Our target was a WYL domain-containing protein from an unclassified Streptomyces, possibly just one domain of it: MSPKGWPVFGPFATDTEEIVAGWAKQLPYSDVRQLAHAIDTGEAVTVDYVATSGNRTLRTLSRLVLDPPHLEAWCHLRDAERVFTLSRIHGVMPG

We began with this 86-residue minibinder: MSEKERKLLEEKAKKMIKTLLRILSRDSSPEALKIAARIVKEVEDDPFLLKTFKKVAYEMLEDEGEAKEFLTKAFKVAKEGLGLSQ

Structure prediction before any mutation:
């Protein structure tokens, strides 16, 4: 039994996966897993991000900090720390 | 204002915005909302900080529409907090 008492065989392997899935319901599980892994390990990740305008861009992000409903990250495109909204992430791929 | 003073003011604004994002984006307690209202009141009382706060909000939040929404919500909570705290 894990420290918080939930079963090993639940739908999510980690607490981070559960949180990401809950706030980024648009993502399939494979993308949730990949984003959660990047958050937990500090590895870079590339996301397909959709602005309120509907415009889509690919963003390579590092130094991820999960703070729902937001994700803080160093954005390589902006060369700056930016705040992203989890519900606007529509694709996840390795950094 | 010096470059050093401007940088310090930007850093202060970033910390305030991160705290406000956490409080205002969640189902926060009345006590947390009072903290948010105090932060925004401090911003409103200092014209240099107010200008910097608005600028930094647009620089930090990746989405411009969400930055506008955040600023609207923040200044609303200060008004409601004053009325609630009577």
């Amino acid at each position: 039994m894990s420290p918080k008492g939930w079963p090993v065989f639940g739908p999510f392997a980690t607490d981070t996966e559960e949180i990401v899935a809950g706030w980024a319901k648009q993502l399939p599980y494979s993308d949730v897993r990949q984003l959660a892994h990047a958050i937990d390990t500090g590895e870079a990740v590339t996301v397909d991000y959709v602005a309120t305008s509907g415009n889509r861009t690919l963003r390579t992000l590092s130094r991820l900090v999960l703070d729902p409903p937001h994700l803080e990250a160093w954005c390589h495109l902006r060369d700056a720390e930016r705040v992203f909204t989890l519900s606007r992430i529509h694709g996840v791929m390795p950094g | 204002m010096s470059e050093k003073e401007r940088k310090l003011l930007e850093e202060k604004a970033k910390k305030m915005i991160k705290t406000l994002l956490r409080i205002l984006s969640r189902d926060s307690s009345p006590e947390a909302l009072k903290i948010a209202a105090r932060i925004v009141k401090e911003v409103e009382d200092d014209p240099f900080l107010l200008k910097t706060f608005k600028k930094v909000a647009y620089e930090m939040l990746e989405d411009e529409g969400e930055a506008k929404e955040f600023l609207t919500k923040a200044f609303k909570v200060a008004k409601e907090g004053l009325g609630l705290s009577q």

The site lay mostly on the target's strands and loops. The binder's first helix faced target D67, P68, P69, H70 and E72. The end of its third helix and the following loop ran alongside target R82, V83 and F84, reaching Y49, A51, T52, R59 and R78, while its fourth helix met T85 and R88.

All the structures and binding effects we will look at were computed, not measured. Each design made one substitution in the best binder so far, which I will call the template.

## E62R

With E62R, the binder was predicted to grip the target far worse. The loop glutamate had formed salt bridges with target R59, R78 and R82, rested against Y49 and F84, and shared a backbone hydrogen bond with V83. With arginine, the complex could not be modelled reliably. A positive charge among those arginines probably turned attraction into repulsion.

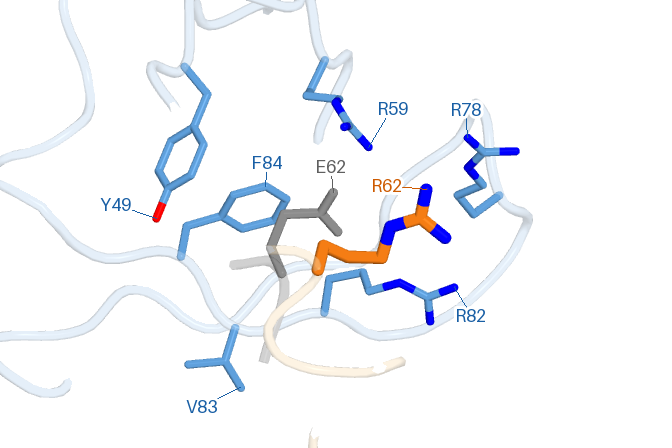
E62R near target R59, R78 and R82, with the old side chain gray, the new one orange and target residues blue. In every panel, a dashed line is a polar contact in that particular model; the discussion ignores those that don't recur across predictions.

## E66V

Upon E66V, the complex was expected to form less readily. On the fourth helix, E66 had made a hydrogen bond to target T85 and a salt bridge to R88. A valine side chain can do neither, which may explain the result, though no trustworthy placement of the binder emerged.

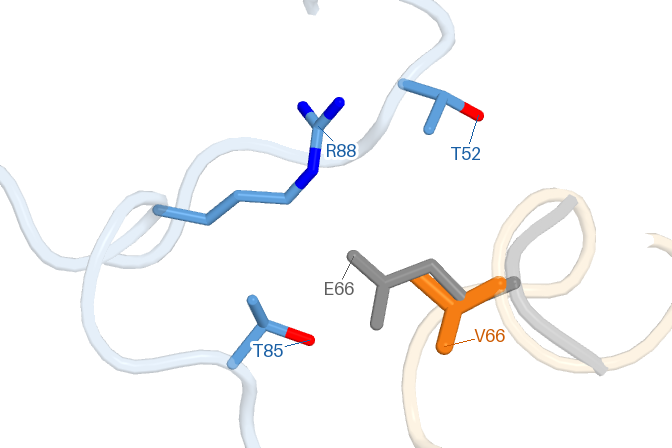
E66V beside target T52, T85 and R88.

## M60D

Given M60D, the model expected diminished binding. M60, at the end of the third helix, had lain against target V83 and hydrogen-bonded to it, backbone to backbone. The variant's position was uncertain, but aspartate plausibly made a poor neighbor for that nonpolar valine and the acidic target E81.

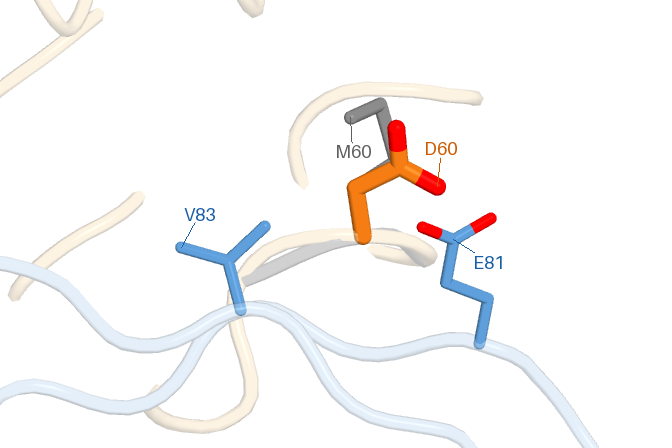
M60D with target E81 and V83.

## E62D

E62D came out about equivalent to the template in predicted binding. The shorter acid kept its salt bridges to target R59, R78 and R82 and still touched F84, while losing the Y49 contact and the V83 backbone bond. Set this beside E62R, and charge appeared to matter more than reach. The template kept its glutamate.

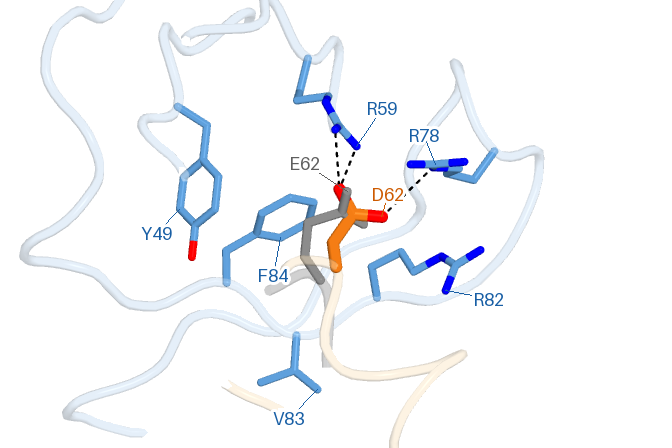
E62D among target Y49, R59, R78, R82 and F84.

## L61Q

The L61Q variant showed poorer predicted binding. This loop leucine had leaned on target V83, whereas glutamine left the binding arrangement unresolved. Perhaps a polar amide was ill suited to these nonpolar surroundings.

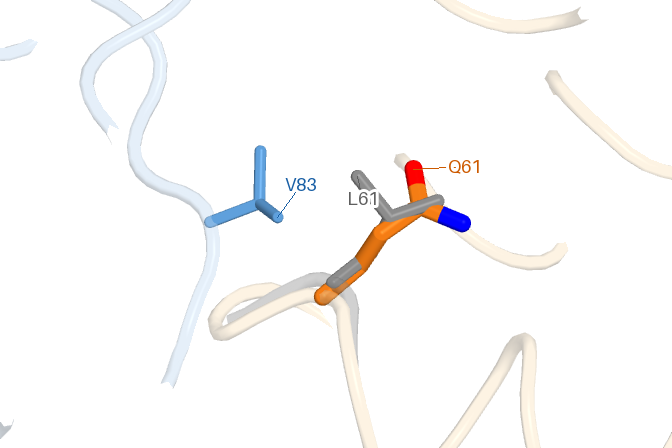
L61Q next to target V83.

## L61I

With L61I, predicted affinity improved greatly over the template. The leucine's contact with target V83 gave way to a backbone hydrogen bond from I61 to target R82, and binder Y58 gained a backbone bond to R82 too. Isoleucine stays nonpolar but branches nearer the backbone, so it may have settled the loop into a more suitable shape. This design became the template.

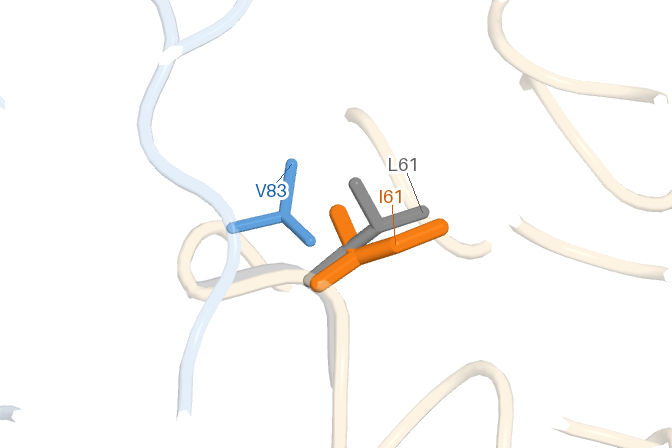
L61I next to target V83.

## M60L

With M60L added, the binder was modelled as gripping the target far better. Leucine preserved both of methionine's interactions with target V83 and also touched E81. Over on the first helix, binder K14 gained a salt bridge to that same E81. A compact, less flexible hydrophobic side chain may have seated the helices more snugly. The template now carried both L61I and M60L.

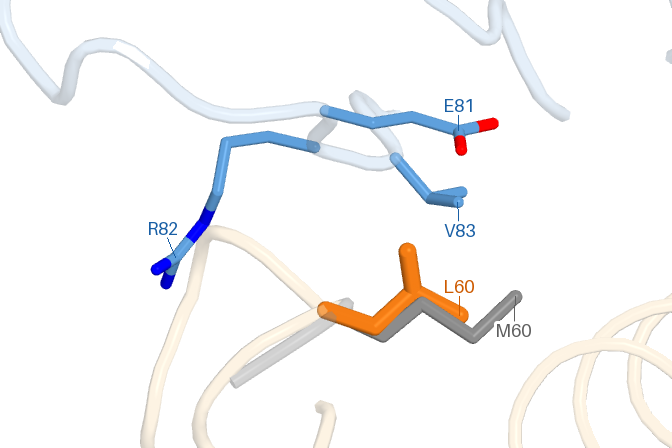
M60L alongside target E81, R82 and V83.

## K14F

Upon K14F, the modelled complex formed much less readily. The ring still touched target E81, but the lysine's salt bridge was gone. Binder K18 also lost its close contact with target E72, although L60 gained one with R82. The likely lesson was that E81 needed a positive partner, which mere contact could not replace.

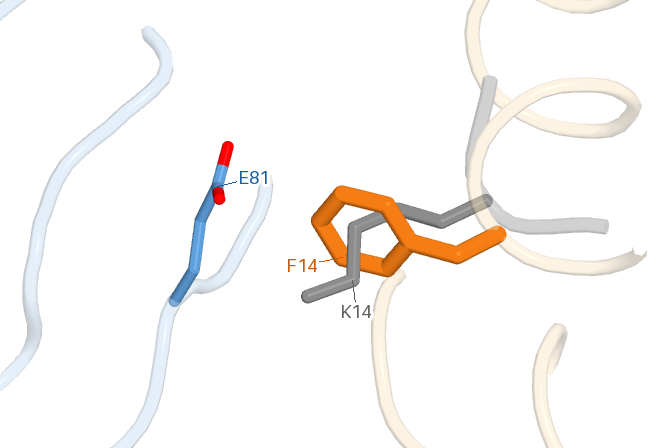
K14F facing target E81.

## L60F

Given L60F, the model expected weaker binding. Phenylalanine retained leucine's interactions with target E81 and V83, reached E72 and R82 as well, and added a backbone hydrogen bond to R82. So the contacts alone did not explain the decline. Possibly the ring fitted awkwardly between the target's charged side chains.

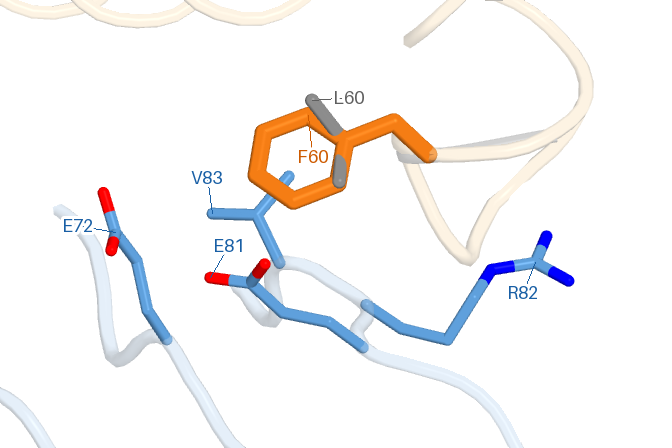
L60F amid target E72, E81, R82 and V83.

## L60W

Against the template, L60W was predicted to be weaker. Tryptophan likewise spread beyond target E81 and V83 to E72 and R82, and binder E62 nestled against target R78. But binder K18 lost its salt bridge to E81, and Y58 and I61 lost their backbone bonds to R82. Both aromatic results suggested that bulk beyond leucine's was hard to accommodate.

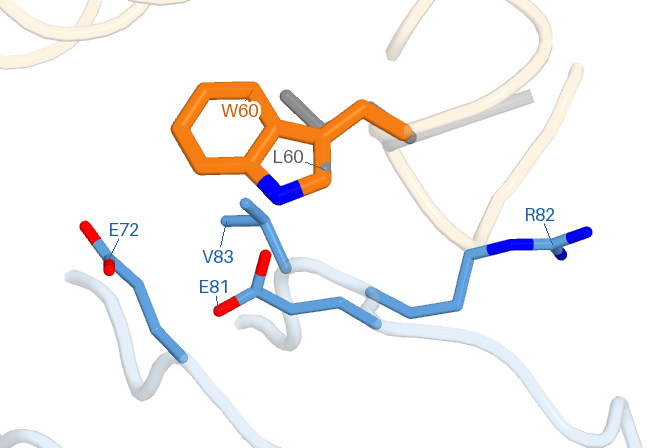
L60W amid target E72, E81, R82 and V83.

## R22M

The R22M variant showed poorer binding in the calculation. From the first helix, R22 had lain along target D67 and formed a salt bridge with it. Methionine only grazed that aspartate. A long side chain apparently was not enough without the charge.

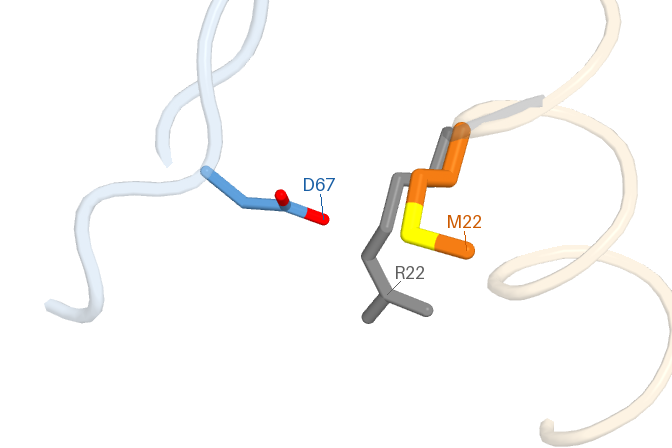
R22M opposite target D67.

## E66P

For E66P, computed affinity was diminished relative to the template. The glutamate's hydrogen bond to target T85 and its contact and salt bridge with R88 vanished, leaving proline against T52. As with valine, the missing carboxylate offered an explanation, and proline may also have strained the helix.

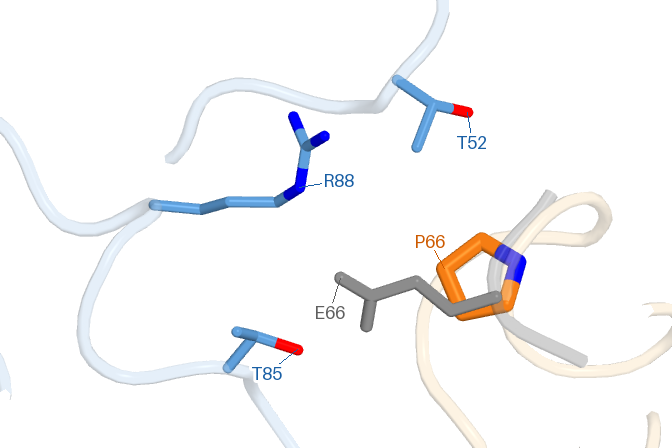
E66P beside target T52, T85 and R88.

## L21P

With L21P, the binder's predicted grip was far worse. Leucine had bridged target H70 and V83, while proline touched P69 and H70. Other contacts shifted too: binder S25 and R26 met target W23, I61 met V83, and Y58 lost its backbone bond to R82. Proline lacks the amide hydrogen a helix relies on, so it probably distorted the first helix as well as removing leucine's reach.

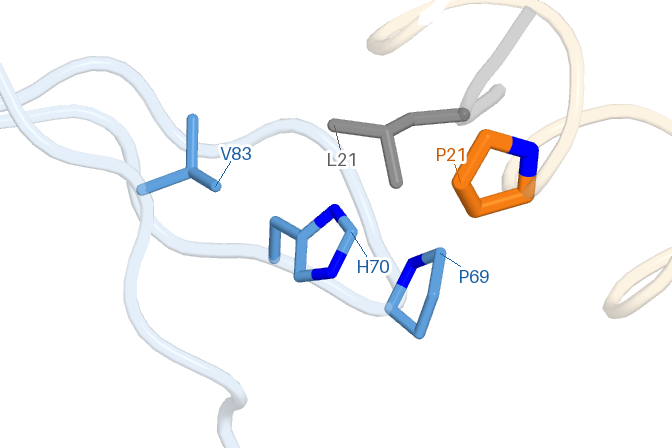
L21P near target P69, H70 and V83.

## K18M

Upon K18M, the complex was predicted to form less readily. This first-helix lysine had made salt bridges to target E72 and E81. Methionine rested on E72 and V83 but could pair with neither charge. Binder L60 also lost contact with E81, while E66 moved against target T85. The added nonpolar contact seemingly could not repay the lost salt bridges.

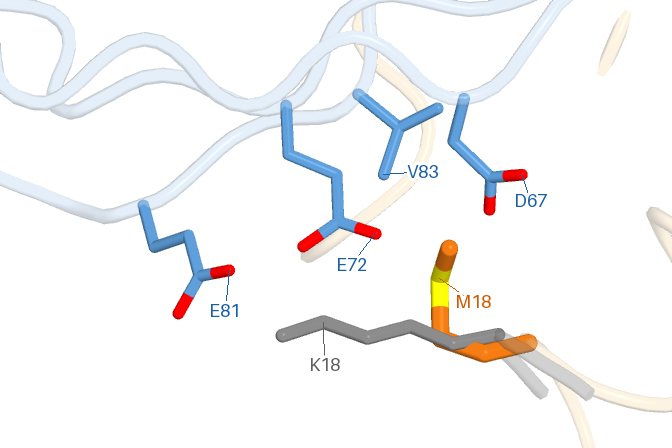
K18M with target D67, E72, E81 and V83.

## E66N

Given E66N, the model expected reduced binding. Where glutamate had bonded to target T85 and R88, the shorter, neutral asparagine merely brushed those residues and T52. Binder Y58 also lost its backbone bond to target R82. Together with valine and proline, this suggested that the position needed charge, reach or both.

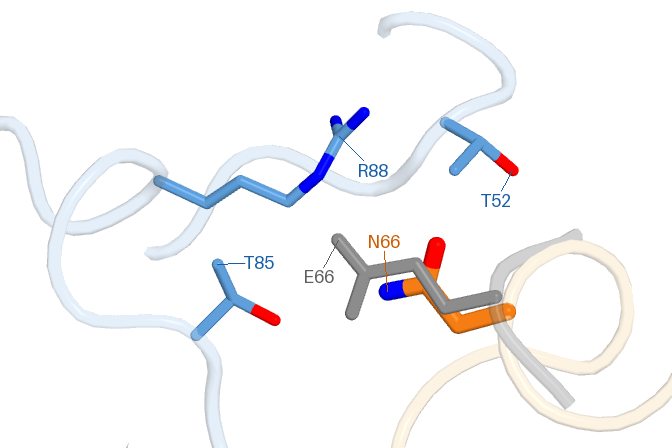
E66N beside target T52, T85 and R88.

## D63V

D63V was far weaker than the template in predicted binding. The loop aspartate had sat against target A51 and T52, hydrogen-bonding to the threonine's side chain and backbone. Valine gave this up and touched R88 instead. Binder Y58 and E62 each lost an interaction with target R82, though L60 gained one. I would infer that the aspartate had helped anchor the whole loop.

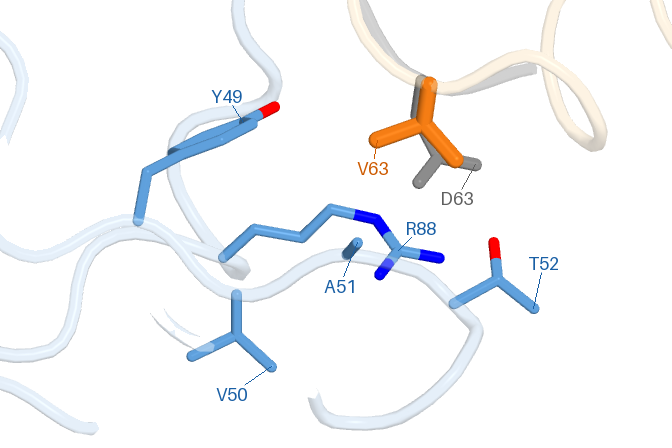
D63V near target A51, T52 and R88.

## What the target favored

The best design overall carried just L61I and M60L. It was predicted to bind far better than our starting point, with a confidently modelled interface: MSEKERKLLEEKAKKMIKTLLRILSRDSSPEALKIAARIVKEVEDDPFLLKTFKKVAYELIEDEGEAKEFLTKAFKVAKEGLGLSQ

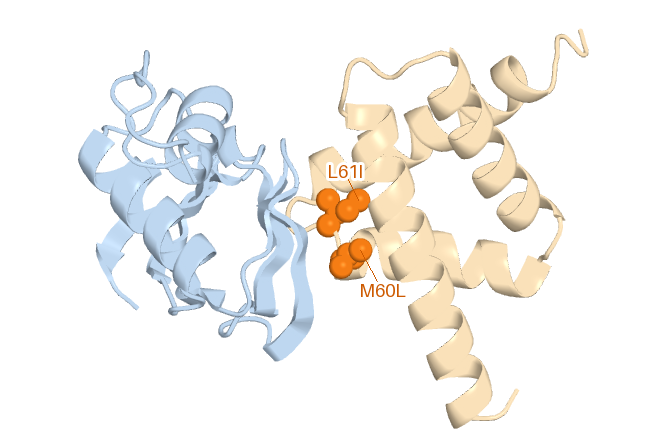
The final complex, with the target pale blue, the binder pale orange and the side chains changed from the start as orange spheres.

So what did this target want? The predictions favored matching each charged patch with its opposite. On the acidic side, that meant binder K14 and K18 toward target E81 and E72, and binder R22 toward D67. On the basic side, it meant glutamate or aspartate at binder position 62, among target R59, R78 and R82, and glutamate at 66 for T85 and R88. Binder D63 supplied the hydrogen bonds to target T52.

Between those patches, the predictions favored moderately sized nonpolar side chains on the binder: leucine at 21 and 60 against target V83, and isoleucine at 61, with the adjoining backbone bonded to target R82 and V83. They argued against a positive charge at 62, neutral replacements for the charged anchors, an acid or aromatic ring at 60, glutamine at 61, and proline at the helical positions 21 and 66.